A tyrosine in a loop, next to an arginine, marked the site on the target, a winged helix family transcriptional regulator from Chloroflexota. The site also took in hydrophobic helix residues and the end of the chain, and the binder was a nanobody. All structures and outcomes here were computed, so they are plausible predictions that no experiment has checked.

Target sequence: MECRLLAVLMRNAGEVLSRKYLMQEVWRTNFIDDTRTLEVHVCWLRKKIEEDPRRPRYLRTVRGKGYQFAIAN

Starting nanobody: QVQLQESGGGLVQAGGSLRLSCAASGSSVSHNAVTWYRQAPGKQREWVATMFPKHPIFYASSVEGRFTLSRDNAKNTVYLQMNSLKPEDTAVYYCNLAEDYRFYWGQGTQVTVSS

Backbone model:
Amino acid sequence: MECRLLAVLMRNAGEVLSRKYLMQEVWRTNFIDDTRTLEVHVCWLRKKIEEDPRRPRYLRTVRGKGYQFAIAN
Amino acid sequence: QVQLQESGGGLVQAGGSLRLSCAASGSSVSHNAVTWYRQAPGKQREWVATMFPKHPIFYASSVEGRFTLSRDNAKNTVYLQMNSLKPEDTAVYYCNLAEDYRFYWGQGTQVTVSS
């Protein structure tokens, strides 16, 4: 699951990906009323890849929109 | 300025091996995420593998078990060891470094796997 989530993020690096899109691509589901599975996996992935998961360098939340493997210019 | 130079590509028979190198200057491979992507003609760029600073390494399912990332901090270089190569691994391989949310790219190195 974490490897699949990372693969989707890296395939779309720099793009903001909606929670709906991530649930569809990673878990192959249209049942998005419970995004807790996504949030748990984002938390786990941050613990593995971020130096400080509370202050992510790579896997960022875009408030009101979704998640992004971030690019800063 | 951050610069990345890939090397080690070439022509190899199916089942063979190659080792790609990504030498970085202007930034550290030990403090930043380093990723390999590949792009075959007429296809979209494909994620291959990423090494993060805390040493977790992640591989795309298509290469897991066959490809291995490693790092030589003294040479500021990341290596991609590619074993059991298949014709579908034929692509230009690009190294990418993610620093301060910026992506830096090398020019690519061609890998061709003949049947």
């Amino acid at each position: 699951m974490e490897c699949r989530l990372l693969a989707v993020l890296m395939r779309n690096a720099g793009e903001v990906l909606s929670r709906k899109y991530l649930m569809q691509e990673v878990w192959r589901t249209n049942f998005i009323d419970d995004t807790r599975t996504l949030e748990v996996h984002v938390c786990w992935l941050r613990k593995k890849i971020e130096e400080d998961p509370r202050r992510p360098r790579y896997l960022r939340t875009v408030r009101g929109k979704g998640y992004q493997f971030a690019i800063a210019n | 300025q951050v610069q990345l130079q890939e090397s080690g590509g070439g022509l190899v028979q199916a089942g063979g091996s190659l080792r790609l190198s990504c030498a970085a200057s202007g930034s550290s491979v030990s403090h930043n995420a380093v990723t390999w992507y590949r792009q075959a003609p007429g296809k979209q760029r494909e994620w291959v593998a990423t090494m993060f600073p805390k040493h977790p390494i992640f591989y795309a399912s298509s290469v897991e078990g066959r490809f291995t990332l490693s790092r030589d901090n003294a040479k500021n270089t990341v290596y991609l060891q590619m074993n059991s190569l298949k014709p579908e691994d034929t692509a230009v391989y690009y190294c990418n470094l993610a620093e301060d949310y910026r992506f830096y790219w090398g020019q690519g190195t061609q890998v061709t796997v003949s049947s």

Numbering runs sequentially along each chain rather than by an antibody scheme, and residues belong to the binder unless marked as the target's. At the start, A33 in CDR1 lay against that tyrosine, target Y58, while H31 and N32 hydrogen-bonded to target R57. Framework W47 and CDR2 residues F52 and F58 covered the patch around target L6, M10 and I49, and CDR3 reached target I71.

N32M/F58L was strongly disfavored by the calculation. Methionine gave up the hydrogen bond from N32 to target R57, and the neighboring backbone bonds from H31 and A33 went too. Leucine at 58 kept target L6 but no longer reached I49, so either mutation could have been responsible.

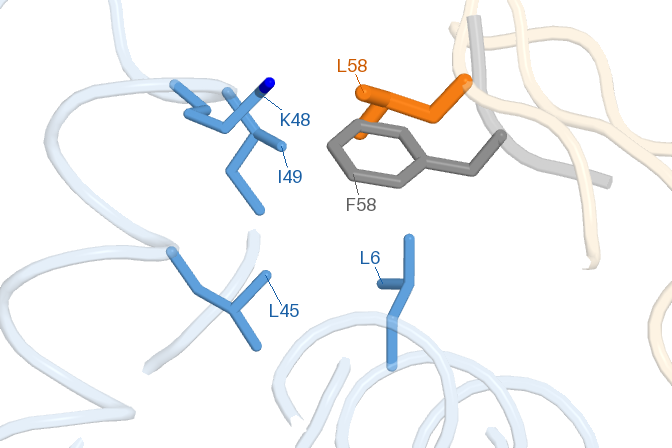
F58L beside target L6, L45, K48 and I49, with the old side chain gray, the new one orange and target residues blue. Throughout, dashed lines are the polar contacts of just the one model drawn; only those that persist from model to model count as bonds in the text.

K54N/A98V/Y101R was favored and became the parent sequence. In CDR3, valine still rested on target Y58, while R101 kept the bond to the backbone of target P56 and added a main-chain bond with target I71. That pairing may have outweighed the like charge of nearby target R60 and the loss of K54's bonds to the target backbone, though the mutations were not tested separately.

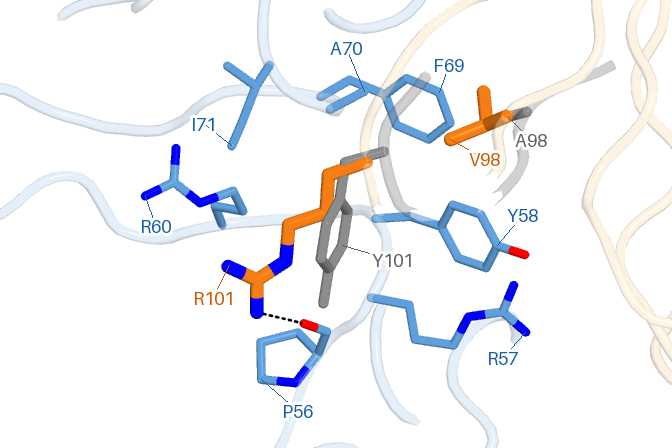
Y101R and A98V with target P56, R57, Y58, R60 and I71.

The calculation favored H55K/P56R in CDR2, and both mutations were carried forward. K55 gave up the histidine's contacts with target K48, I49 and E50, but R56 lay against target K48 despite their shared charge, and N54 bonded to that lysine's backbone. The loop may simply have found a better seat on the helix end.

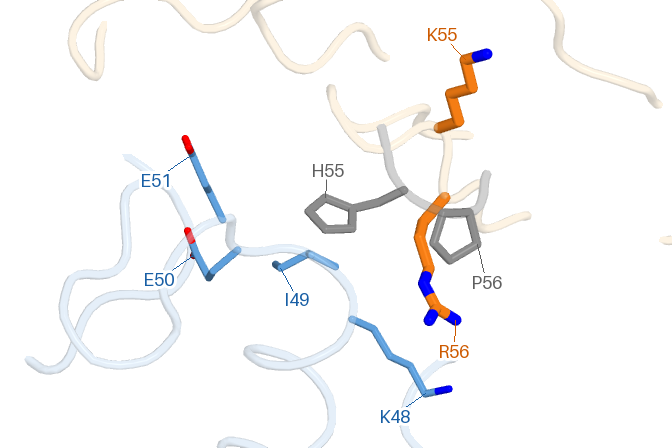
H55K and P56R near target K48, I49, E50 and E51.

A33I/R101I was heavily disfavored. I33 reached target F69 but lost the backbone bond to target Y58, and H31 and N32 released target R57, as though the branched side chain had displaced CDR1. I101 stayed on target I71 but left R60.

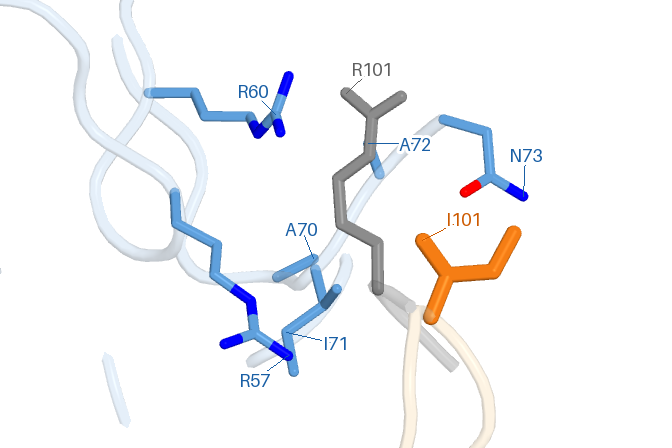
R101I with target R57, R60, I71 and A72.

T50G/F52M, in CDR2, was also disfavored by a wide margin. The phenyl ring had bridged target L6, I49, Y58 and F69, of which methionine retained only I49. Glycine removed a glancing contact with target M10 and may have loosened the strand.

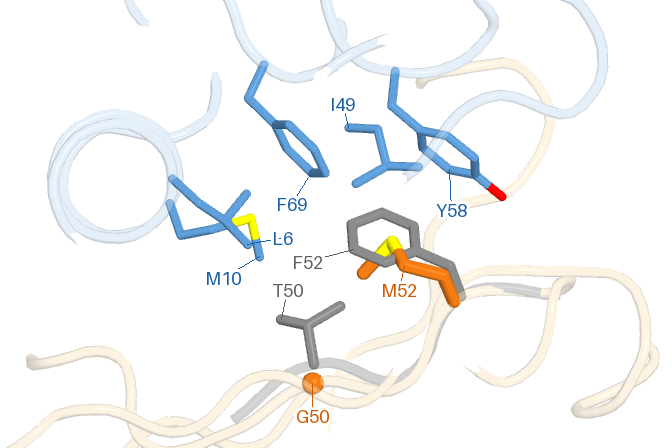
F52M and T50G among target L6, M10, I49, Y58 and F69.

T35N/F52W/F58M was neither favored nor disfavored, and the parent sequence stayed. Tryptophan spanned the same target residues as F52, suggesting that another aromatic ring could serve there. N35 only grazed target M10, and M58 held target L6 and L45 while losing K48 and I49.

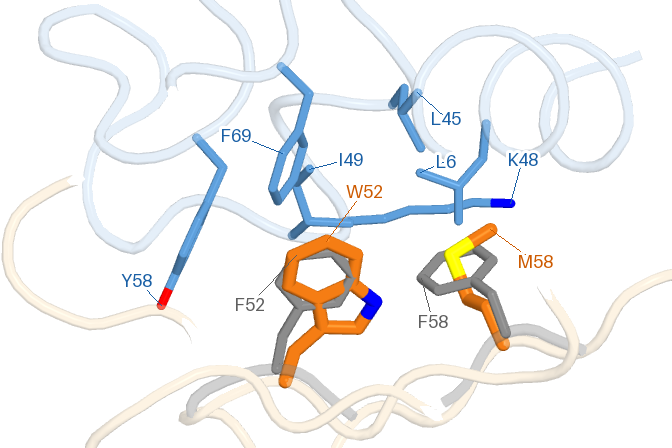
F52W and F58M against target L6, L45, I49, Y58 and F69.

The single CDR3 mutation R102P was disfavored. The arginine had merely brushed target I71 and A72, but with proline in its place, neighboring R101 lost its main-chain bond to target A72 and its contact with target R60. Proline's restricted backbone probably suited the loop poorly.

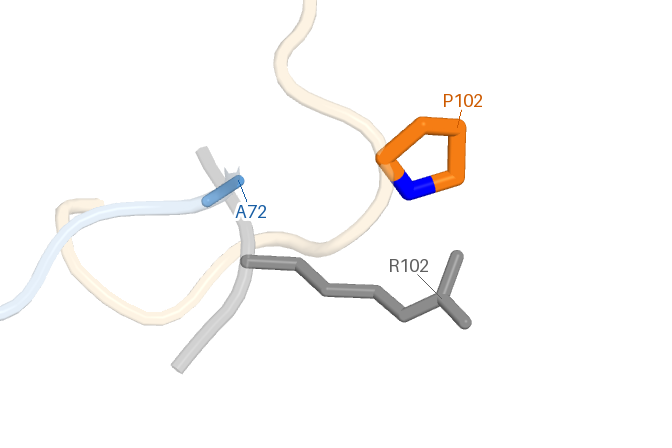
R102P near target A72, with the old binder laid onto the new pose.

The calculation strongly disfavored T35E/F52L. This variant could not be placed reliably on the target, so there were no new contacts to read. A charge beside target M10 and the loss of the ring at 52 were both plausible causes.

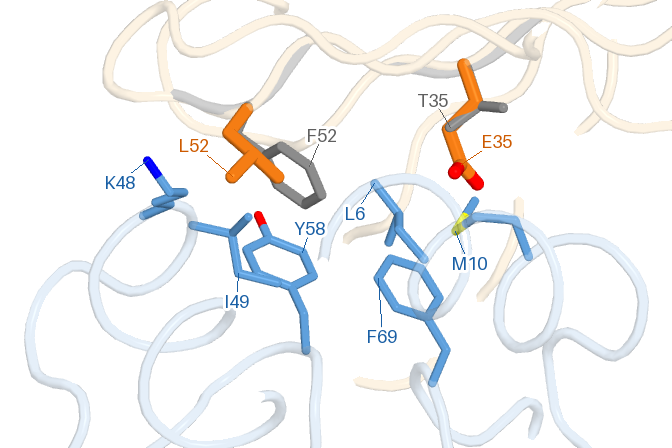
F52L and T35E laid onto the earlier design's pose, with target L6, M10, I49, Y58 and F69.

H31Q/F58Y came out about level and was not kept. Position 31 bonded to target R57 through its backbone, which glutamine could equally supply. The tyrosine still covered target L6 and I49, though no longer L45 and K48.

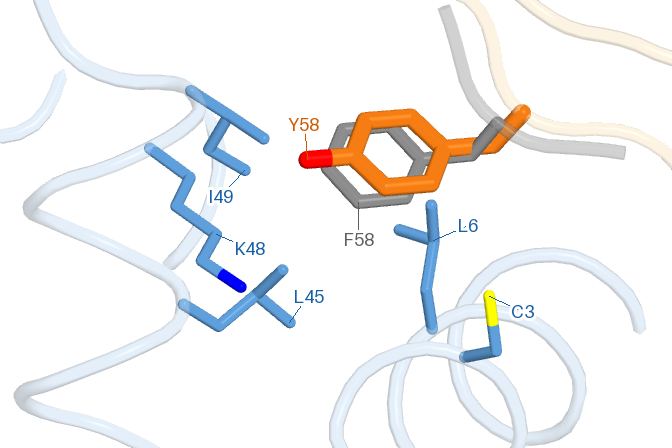
F58Y beside target C3, L6, L45, K48 and I49.

N32Y/N54F was disfavored. Both asparagines had made hydrogen bonds, N32 to target R57 and N54 to the backbone of target K48. The rings offered little in exchange, with Y32 skimming target R57 and Y58 and F54 finding no lasting partner.

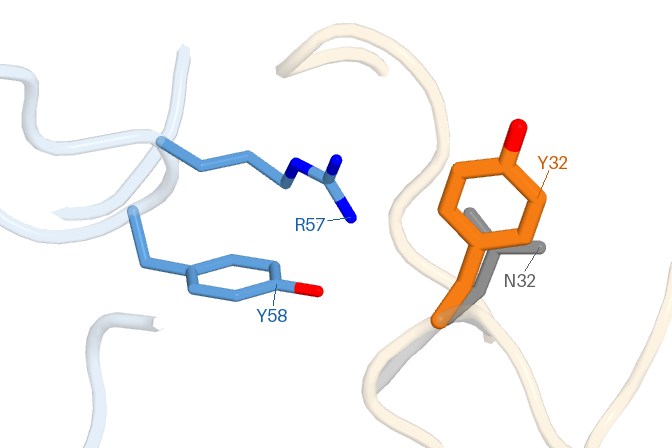
N32Y next to target R57 and Y58.

F103L, in CDR3, was favored by the calculation and entered the parent sequence. Leucine kept target A13 and A70, traded G14 and F69 for I71, and made backbone hydrogen bonds with target I71 and N73. The smaller hydrophobic side chain apparently let the loop lie closer along the target's tail.

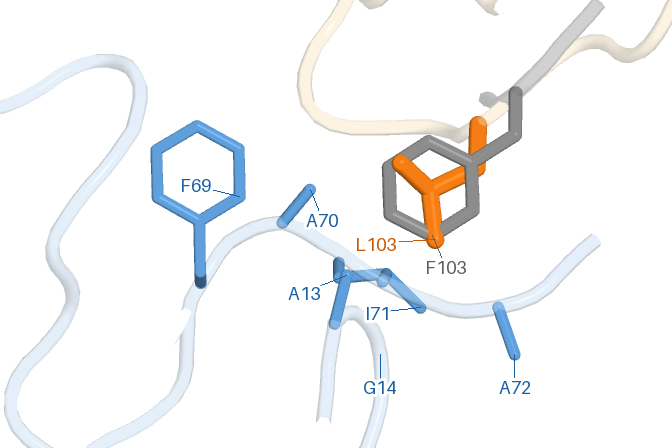
F103L among target A13, G14, F69, A70 and I71.

N32W/Y104S was sharply disfavored against this new parent. Tryptophan leaned on target R57 without replacing the asparagine's hydrogen bond. In CDR3, serine lost the tyrosine's contact with target N73, and R102 and L103 also shed packing on the tail, so two parts of the interface suffered together.

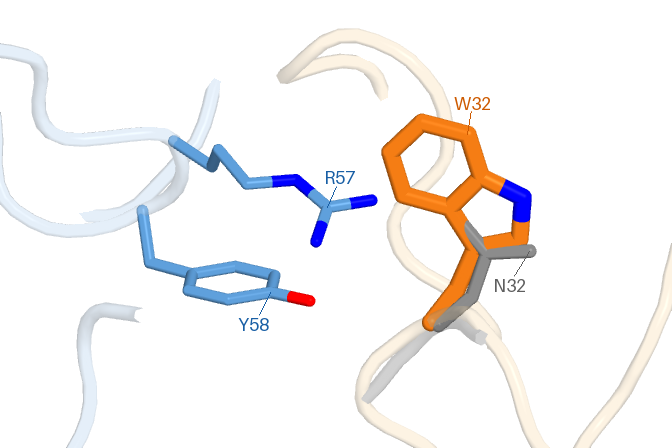
N32W next to target R57 and Y58.

H31L/V98I/R102H was disfavored, for reasons the contacts did not reveal. L31 retained the backbone bond to target R57, H102 kept target I71 and N73, and I98 even added target F69 to its packing.

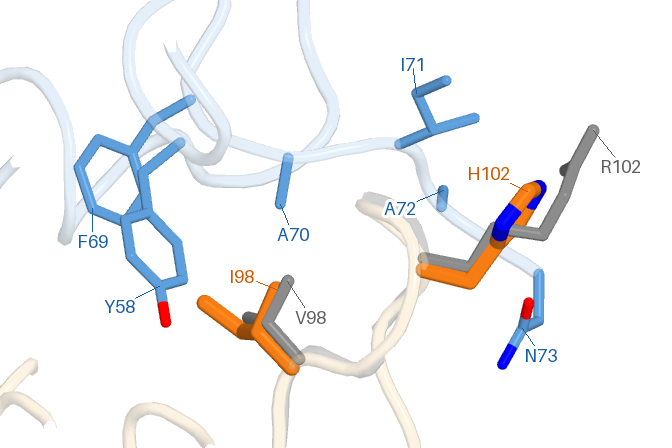
V98I and R102H with target Y58, F69, A70, I71 and N73.

The calculation disfavored S30R/H31D/L103F. In CDR1, R30 made no stable contact and D31 preserved the backbone bond to target R57. The restored phenylalanine packed broadly but lacked leucine's backbone bonds to target I71 and N73, in keeping with the earlier single mutation at 103.

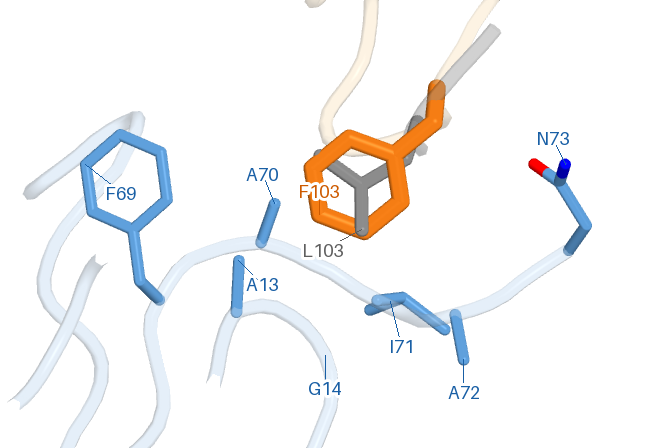
L103F among target A13, G14, A70, I71, A72 and N73.

T50V/N54V/L103N was strongly disfavored. V50 gained packing on target M10, and V54 exchanged the bond to target K48 for contact with I49 and E51. N103 bonded to the backbone of target A72 but abandoned A13 and A70, suggesting that a polar amide was a poor match for those alanines, although its effect was not isolated.

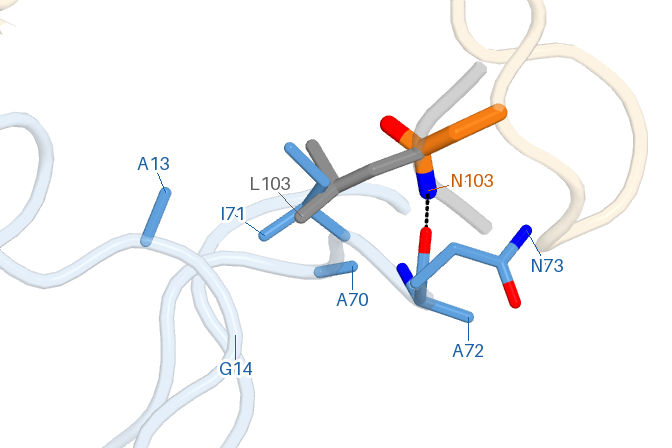
L103N with target A13, A70, I71, A72 and N73.

A33I/R56Q/R102W was likewise heavily disfavored. Q56 still bonded to the backbone of target K48, W102 lay along the target's tail, and D100 gained a salt bridge to target R57. However, CDR1 lost its hydrogen bonds to target R57 and Y58, just as in the earlier variant with A33I, which pointed to crowding at 33.

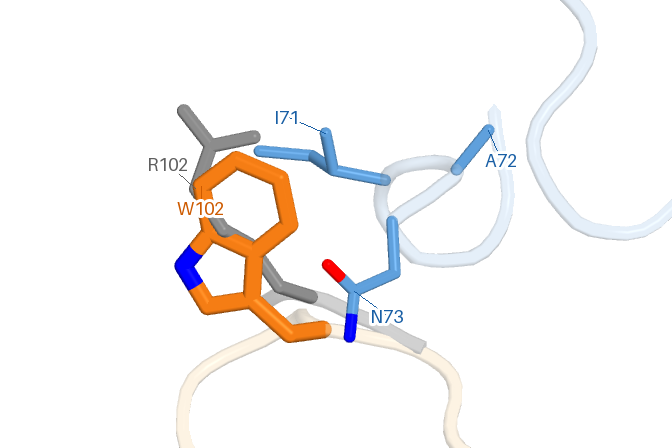
R102W along target I71, A72 and N73.

R102I made no appreciable difference and was not adopted. Isoleucine kept target N73 but lost I71, and L103 dropped its bond to target N73. Neither that bond nor the charge at 102 seemed essential.

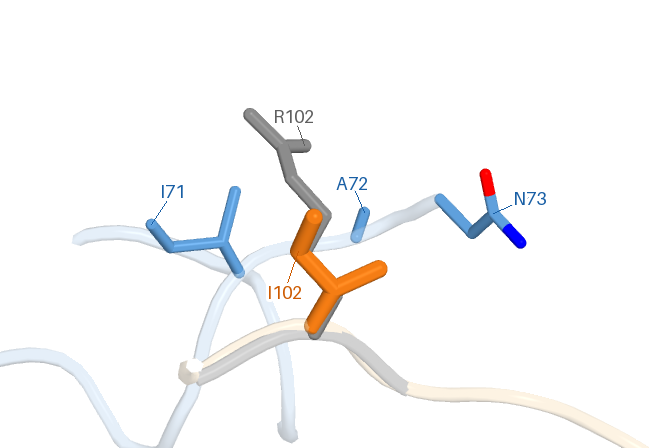
R102I along target I71, A72 and N73.

The calculation was indifferent to Y59H, which left the parent sequence in place. Neither side chain engaged the target from this CDR2 position.

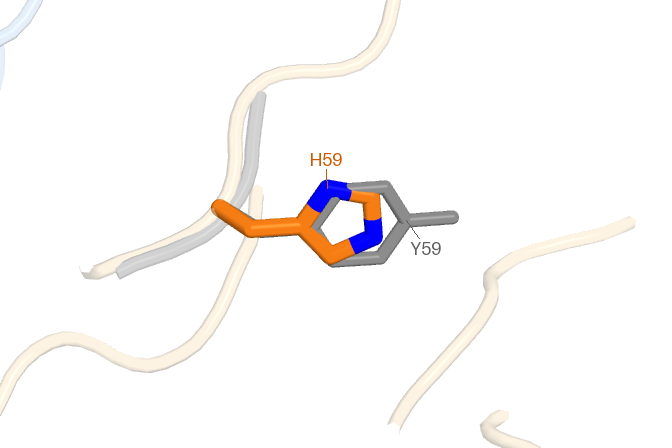
Y59H, with no target residue close enough to be drawn.

N54G/R101I/L103I was about neutral and was not carried forward. Both isoleucines preserved main-chain pairing with target I71, and I103 still covered target A13 and A70. In CDR2, G54 and R56 let go of target K48 while K55 took up target K48, I49 and E50, perhaps in compensation. The tolerance of R101I here further implicated A33I in their earlier joint loss.

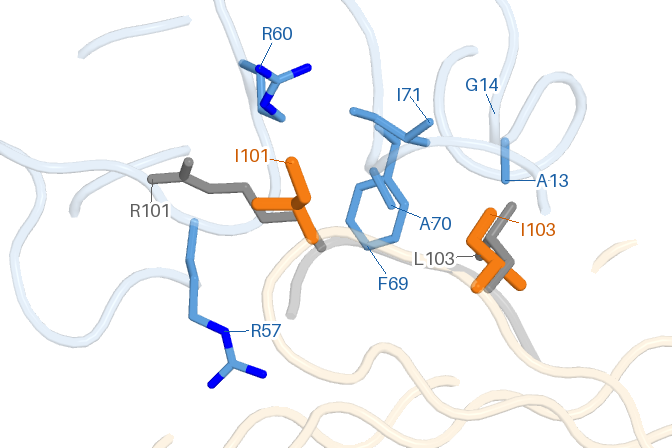
L103I and R101I with target A13, R57, R60, A70 and I71.

The best design carried K54N/H55K/P56R/A98V/Y101R/F103L. The calculation favored it strongly over the start, and its interface was predicted with confidence.

Final sequence: QVQLQESGGGLVQAGGSLRLSCAASGSSVSHNAVTWYRQAPGKQREWVATMFPNKRIFYASSVEGRFTLSRDNAKNTVYLQMNSLKPEDTAVYYCNLVEDRRLYWGQGTQVTVSS

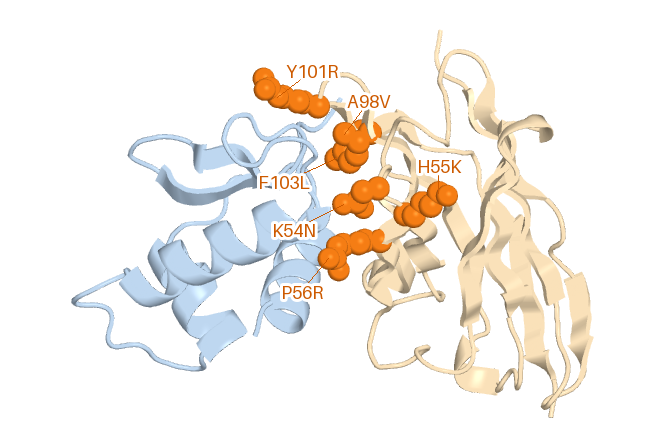
The whole final complex, with the target pale blue, the binder pale orange and side chains that differ from the start as orange spheres.

Taken together, the predictions favored a binder that hydrogen-bonded to target R57 and Y58 through a compact CDR1, with asparagine at 32 and alanine at 33. They favored an aromatic ring at 52 against target I49, Y58 and F69, with W47 and a sizeable hydrophobic residue at 58 covering the patch around target L6. N54 and R56 held target K48, though that arrangement appeared replaceable. CDR3 did best when its backbone paired with target I71 and an aliphatic side chain at 103 met target A13 and A70, while 101 and 102 allowed more freedom. The clearest things to avoid were proline at 102 and phenylalanine in place of leucine at 103. Variants with several mutations also argued against bulk at 32 or 33, a nonaromatic residue at 52, a charge at 35 and a polar side chain at 103.